The target is a helix-turn-helix transcriptional regulator from Megamonas, possibly just one domain of it. The site is a patch of helices and their adjoining loops, approached by a helical minibinder of 79 residues.

Target sequence: KNPLHLGMGSMSKQYRLSKACTLLRKTSLSITDISYTVGFQHAPYFTKLFTQYIGETPSEYRKEYMRFGEDSFS

Starting binder: QHSVEDVIALASGDALRLLQLIAADPSEEYSPDEALRVAERSMQAHVDDVADEGGSGEQLERARSALRQIRAIIERLRQ

Predicted starting complex, target first:
Amino acid sequence: KNPLHLGMGSMSKQYRLSKACTLLRKTSLSITDISYTVGFQHAPYFTKLFTQYIGETPSEYRKEYMRFGEDSFS
Amino acid sequence: QHSVEDVIALASGDALRLLQLIAADPSEEYSPDEALRVAERSMQAHVDDVADEGGSGEQLERARSALRQIRAIIERLRQ
């Protein structure tokens, strides 16, 4: 995994969403908190972009990761 | 027929902000119907997130109010 090199004002949308996926898997931060942490200013819009790019909502992604992650350890 | 700008003119609050951000994204072009359906789905997910995270009743009602507004706009434009 490549480290994020911040030119803080130039992070791509895709890179921010990838970071959001990591936070969804690794933390219990709320969806709203994750959105602001990765640089979005409007949580419903973050959800729109996440769903567009990832194919499911942030909440669905977290729930599916928990299920699939457990299966992966089996 | 309505433009996305006409749809934005019917909205206020969080619904307005969401529709403005959807419309401003240069990487996507949505018809008015598509923009409204995307906004509706996204706001519904936000309502669910706030409810699941134990958000305050005020936060939850604000999210639900925005969702109701988006749905009302959809219905108005179909009739």

The site includes the target's H42, P44, Y45 and K48, which meet the binder's helix 2, the following loop and part of helix 3. Farther along, helix 3 reaches the target's I31 and T57. Every structure here is computed rather than measured, and every effect on binding is a judgment drawn from a predicted interface. Swaps always refer to the binder, and each mutant is built on and compared with the current lead, initially the starting binder.

## Mutant 1

What does D49S/Q59E do? It is predicted to stabilize the complex and becomes the current lead. In helix 3, D49 rested against the target's I31, while the smaller serine only grazes that area. In helix 4, E59 hydrogen-bonds to the target's T32, where glutamine had no lasting contact. The binder's H46 also gains a hydrogen bond to target T47, and its E53 a salt bridge to target R62, though its L18 leaves target P44. The added polar contacts may explain the gain, but neither swap is tested alone.

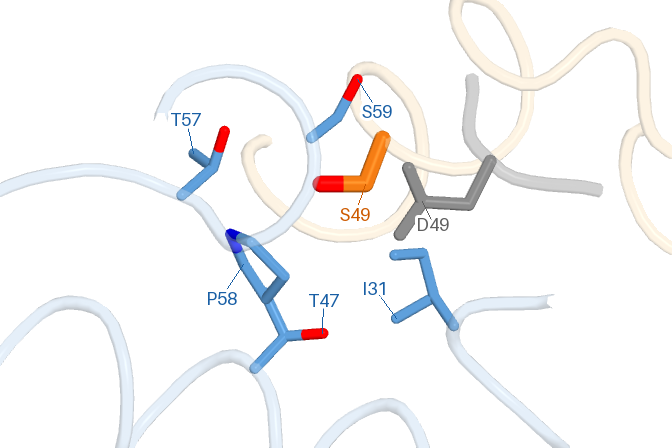
D49S beside the target's I31, T57, P58 and S59, with the old side chain gray, the new one orange and target residues blue. Throughout, dashed lines are the polar contacts of just the one model drawn; the description keeps to bonds found in a majority of the models.

## Mutant 2

How does L21V/D25L/D52W fare? It is expected to reduce affinity sharply, and no reliable binding arrangement emerges. In the current lead, L21 lies against the target's H42 and Y45, D25 bonds to target K13 and Y45, and D52 pairs with target K63. Valine has less reach, and neither leucine nor tryptophan can form a salt bridge, so any of the swaps could contribute.

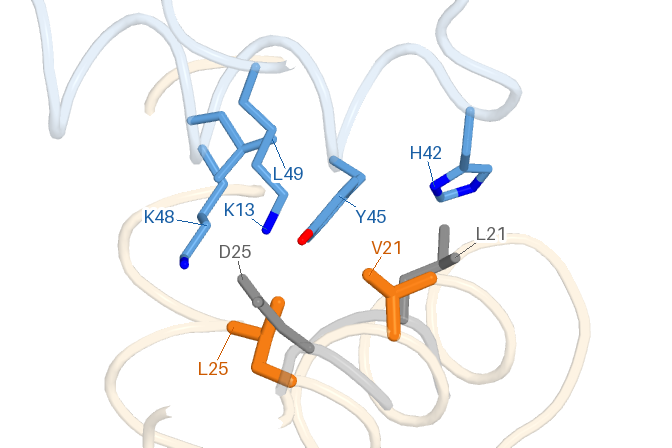
D25L and L21V laid onto the earlier pose, near the target's K13, H42, Y45 and K48.

## Mutant 3

What follows from D25E/V50I? Predicted affinity rises, and both swaps are kept. The longer acid in the loop keeps the hydrogen bond to the target's Y45, now also leans on that ring, and trades target K13 for K48 as its salt-bridge partner. Position 50 makes no sustained contact either way. The binder's D52 and E53 pick up target S59, while its R17 loses a hydrogen bond to target Q41. Glutamate's extra reach is a plausible, unproven cause.

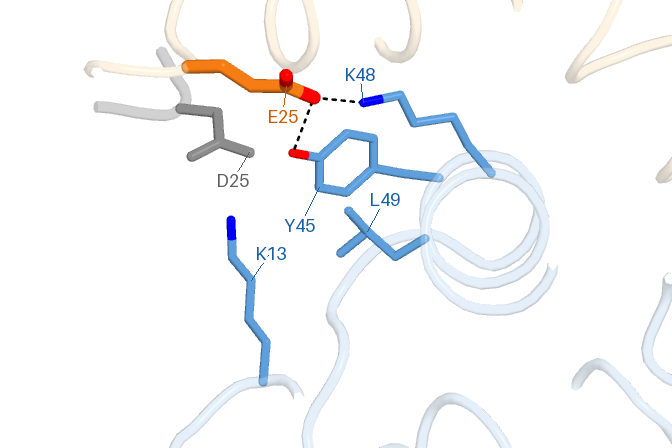
D25E with the target's K13, Y45, K48 and L49.

## Mutant 4

Where does L18I/H46K/S49A lead? It is predicted to destabilize the complex severely, leaving the binder's placement uncertain. L18 sat against the target's Y45, H46 fitted against target A43, P44 and T47, and S49 hydrogen-bonded to target T57 and S59. Alanine lacks the hydroxyl, lysine lacks the compact ring, and isoleucine branches closer to the backbone, so several contacts are at risk together.

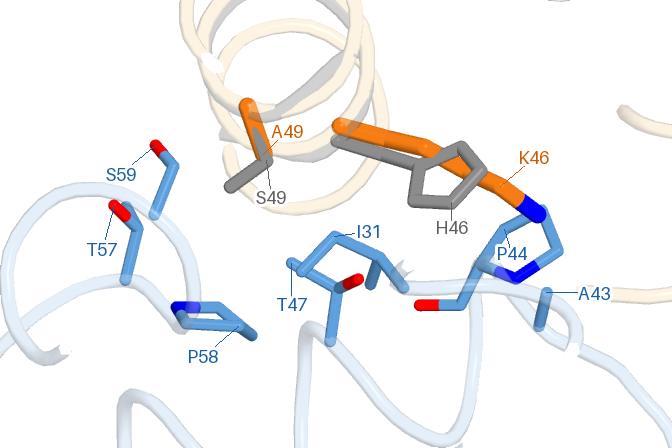
H46K and S49A laid onto the earlier pose, near the target's P44, T47, T57 and S59.

## Mutant 5

What about L18D/A45K/E59M? A steep drop in affinity is expected, and the complex cannot be modelled with confidence. Aspartate puts a charge where leucine covered the target's Y45, and methionine gives up the carboxylate that bonded to target T32. Lysine may also crowd a spot where alanine just brushed target T47, T51 and T57.

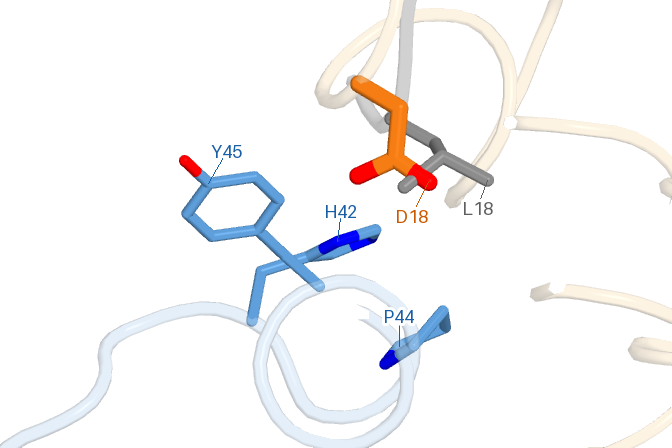
L18D laid onto the earlier pose, beside the target's H42, P44 and Y45.

## Mutant 6

How does E25N/V38G/D52E compare? The complex is predicted to be much less stable. Short, neutral N25 hardly reaches the target's Y45 and has no salt bridge to target K48. Glycine removes V38's contact with that same lysine, although the binder's I22 now meets it. E52 still pairs with target K63 but loses the hydrogen bond to target S59, from which the binder's E53 also withdraws.

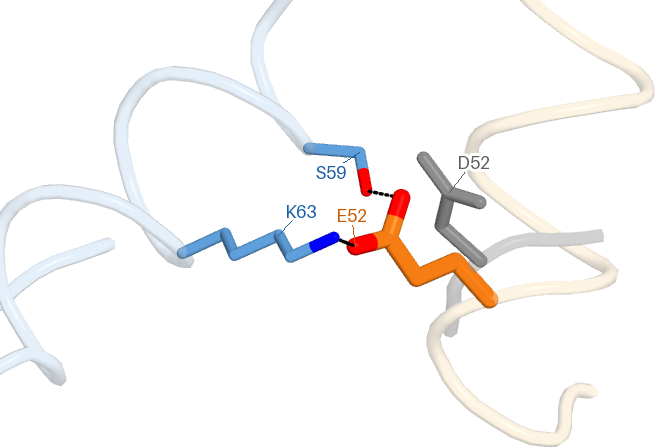
D52E with the target's S59 and K63.

## Mutant 7

What is the effect of D48E/E53V? It is expected to reduce affinity. Either acid at position 48 only skims the target's S59. E53, however, lay against target I31, S59 and R62 and formed a salt bridge with the arginine, whereas valine makes only glancing contact. The binder's S49 also loses its bond to target T57. New packing by helix 2 on target P44 and Y45 apparently does not compensate.

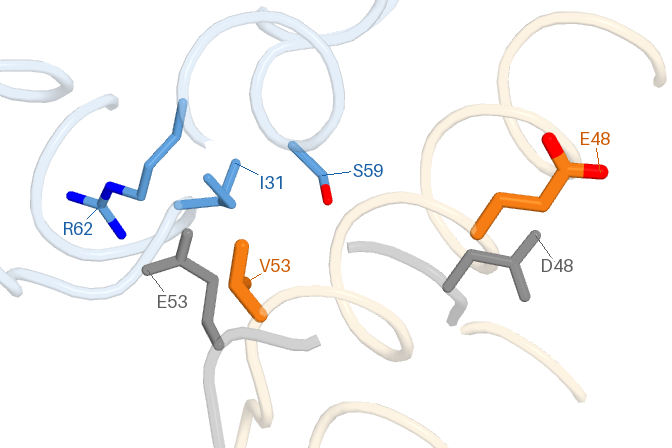
E53V and D48E near the target's I31, S59 and R62.

## Mutant 8

What happens with R17V/E25N/D52E? The prediction is a strongly destabilized complex. Valine touches the target's H42, as arginine did, and E52 keeps the salt bridge to target K63. But N25 loses its hold on target Y45 and K48, and hydrogen bonds from the binder's positions 49 and 52 to target T57 and S59, respectively, disappear. Mutant 6 shares E25N/D52E, which casts suspicion on that pair without separating its members.

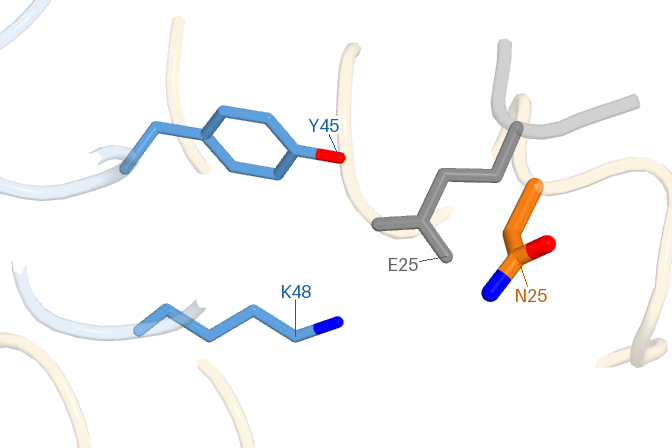
E25N with the target's Y45 and K48.

## Mutant 9

What comes of L21N/E53D/E75R? It is expected to enhance affinity, and all three swaps carry forward. N21 stays against the target's Y45 but lets go of target H42. The shorter D53 stops packing against target S59 and R62, yet retains the salt bridge to R62 and the contact with target I31. Position 75 has no steady contact, and the binder's S49 loses its bond to target T57. These contacts do not explain the gain.

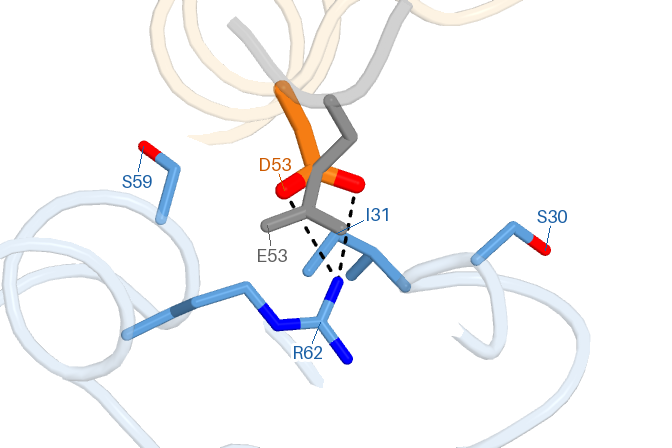
E53D among the target's S30, I31, S59 and R62.

## Mutant 10

How does D14S/E25R/A45N turn out? Predicted affinity falls a long way, with no dependable docked structure. D14 hydrogen-bonded to the target's H42, which serine may be too short to reach. Arginine at 25 puts a positive charge where glutamate paired with target K48, inviting repulsion. Asparagine adds bulk where alanine lightly met target T47 and T57.

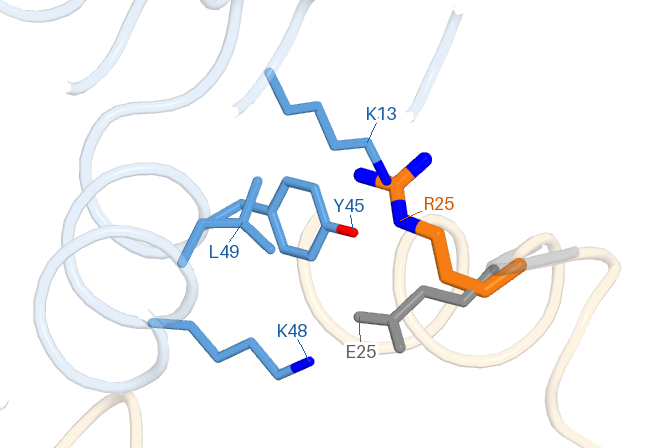
E25R laid onto the earlier pose, near the target's K13, Y45 and K48.

## Mutant 11

What does R17K/L18T/D53Q bring? It is predicted to destabilize the complex greatly, and the binder finds no convincing position. R17 bonded to the backbone of the target's Q41 and rested on target H42, and lysine keeps its charge but not its shape. Threonine offers target Y45 less nonpolar surface than leucine, and neutral glutamine cannot replace the salt bridge to target R62.

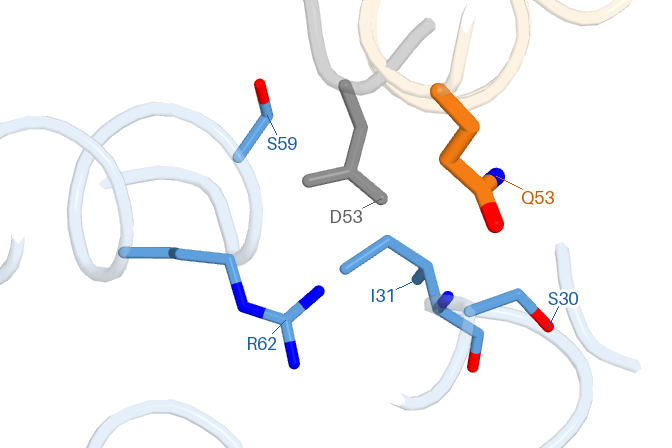
D53Q with the target's S30, I31, S59 and R62.

## Mutant 12

And N21L/E25H? Much lower affinity is expected. The restored leucine again covers the target's H42 as well as Y45, but histidine keeps none of E25's contacts with target Y45 and K48. Since earlier leads also carried L21, the loss of the glutamate is the likelier cause.

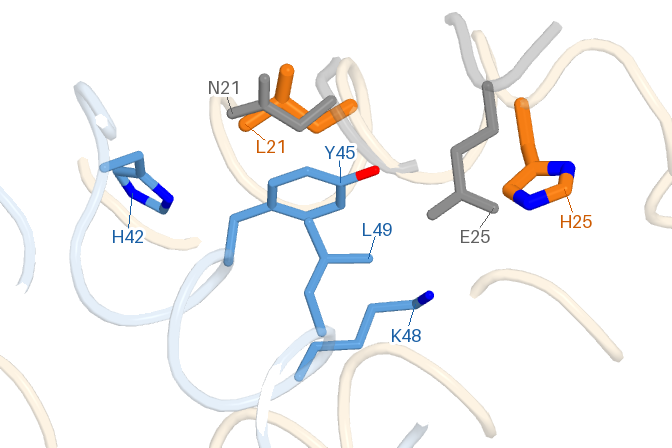
N21L and E25H near the target's H42, Y45, K48 and L49.

## Mutant 13

What results from I22L/E25P/H46N? A large loss of stability is predicted, and the geometry of the complex is unresolved. I22 only brushed the target's Y45. Proline removes the acid that engaged target Y45 and K48 and may reshape the loop. Asparagine can still hydrogen-bond, but lacks the ring that H46 laid against target A43, P44 and T47.

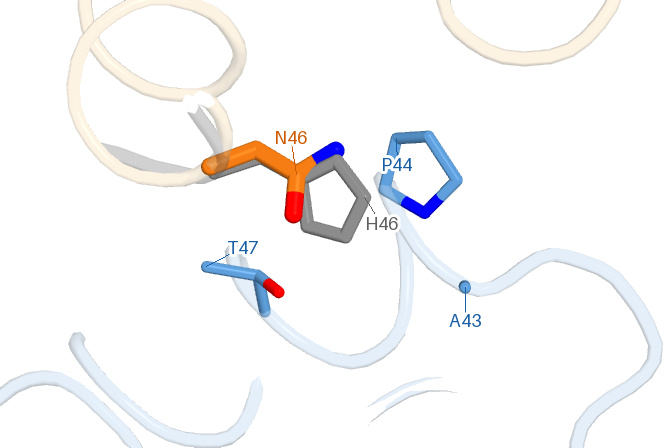
H46N laid onto the earlier pose, beside the target's A43, P44 and T47.

## Mutant 14

How does R17T/S49Q/E59R perform? It is expected to reduce affinity heavily, and no trustworthy arrangement is found. Threonine probably cannot reach the target's Q41 backbone as arginine did. Glutamine may be too large where S49 bonded closely to the backbone and side chain of target S59. Arginine at 59 replaces the acceptor that served target T32 with a donor.

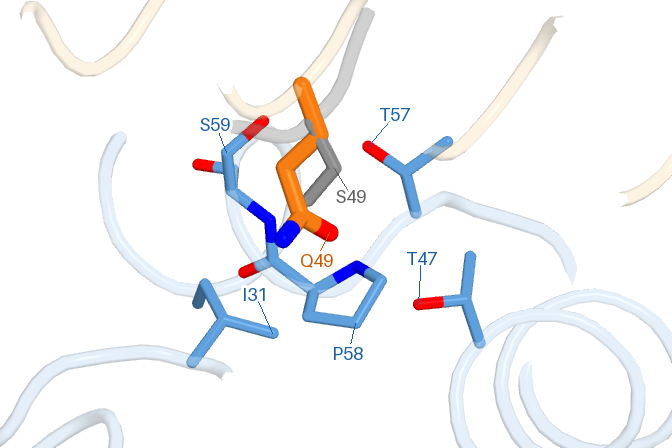
S49Q laid onto the earlier pose, near the target's T57, P58 and S59.

## Mutant 15

What does Q1P/G55A/E58A change? It is predicted to stabilize the complex and becomes the current lead. None of these positions, at the N-terminus, in a loop and in helix 4, holds a contact with the target before or after. Elsewhere, the binder's I22 settles against target K48 and its I50 against target I31. A subtle shift in the binder's shape is possible, but the cause is unclear.

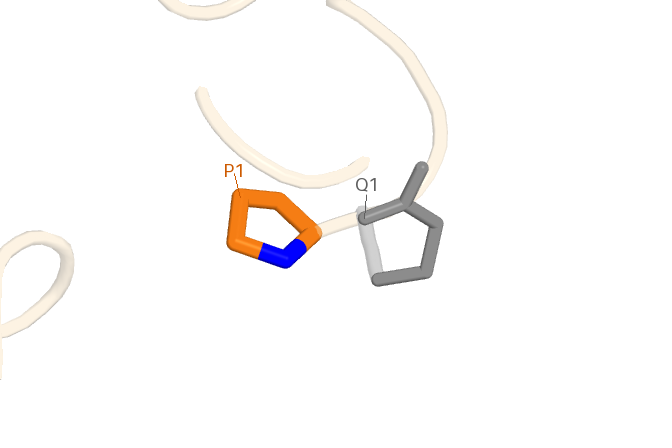
Q1P, with the old binder laid onto the new pose and no target residue close enough to draw.

## Mutant 16

What is the result of P26L/S49D? The modelled complex is far less stable. Position 26 has no lasting contact as either residue, though losing proline could loosen the loop. D49 presses against the target's T57 and S59 and bonds to T57 and the S59 backbone, but loses the rest of serine's hydrogen bonding to S59. Serine may simply fit better, as mutant 1 also suggests, although both comparisons include another swap.

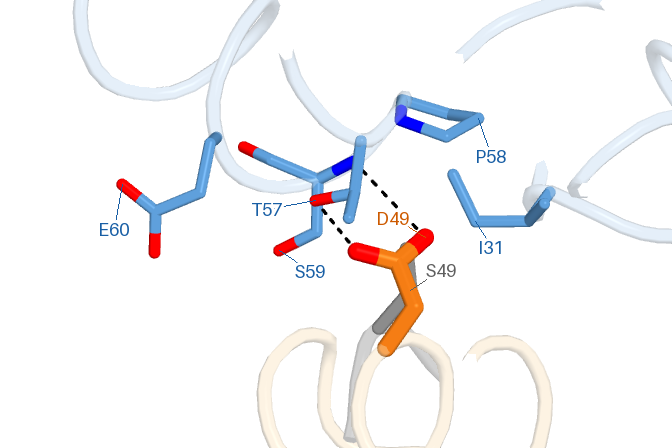
S49D with the target's I31, T57, P58, S59 and E60.

## Mutant 17

How does L18F/D53Y do? It is expected to reduce affinity substantially. Phenylalanine spreads beyond the target's Y45 to H42, P44 and K48. Tyrosine lies against target S59 and R62 but gives up the salt bridge and the contact with target I31. The binder's E59 packs against target T32, while its I22 leaves target K48 and its S49 loses a backbone hydrogen bond to target S59. The large rings may disturb a close fit despite their wider contact.

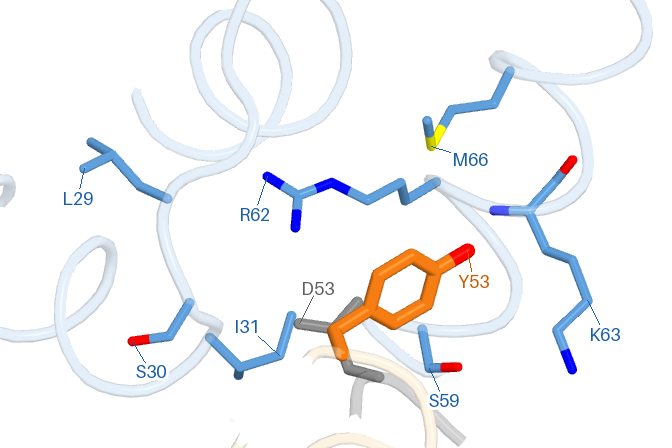
D53Y among the target's I31, S59, R62 and K63.

## What this target wants

The best design is mutant 15, which carries Q1P/L21N/D25E/D49S/V50I/E53D/G55A/E58A/Q59E/E75R. Its interface is modelled with confidence, and its predicted affinity is far above that of the starting binder.

Final sequence: PHSVEDVIALASGDALRLLQNIAAEPSEEYSPDEALRVAERSMQAHVDSIADDGASGAELERARSALRQIRAIIRRLRQ

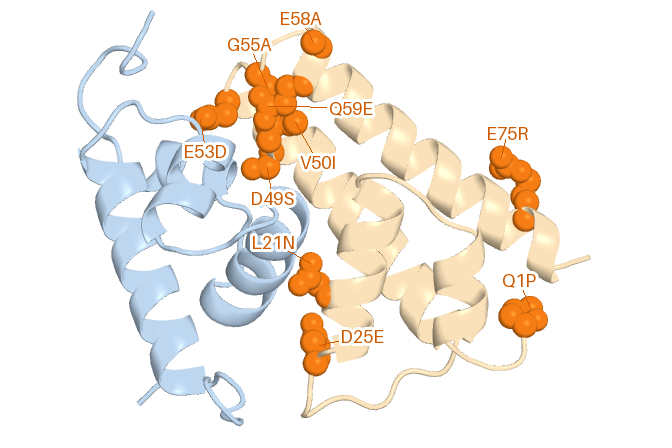
The final complex, with the target pale blue, the binder pale orange and side chains that differ from the start as orange spheres.

The predictions favor acids facing the target's basic residues: glutamate at binder position 25 for target K48 and Y45, and an acid at 53 for target R62. They also favor a small serine at 49 bonding to target S59, and retain D52 beside target K63 and E59 bonding to target T32.

Between these points, the favored binder sets L18 and N21 against target Y45, H46 against target P44 and T47, and I50 against target I31. Its I22, V38 and S42 pack against target K48, its M43 meets target P44, and its D14 and R17 engage target H42.

The predictions disfavor neutral or positive residues at 25, uncharged ones at 53, and every tested replacement for L18, H46 or S49. Because all swaps came in groups, these preferences remain inferences, but they suggest matching charge and size rather than adding bulk.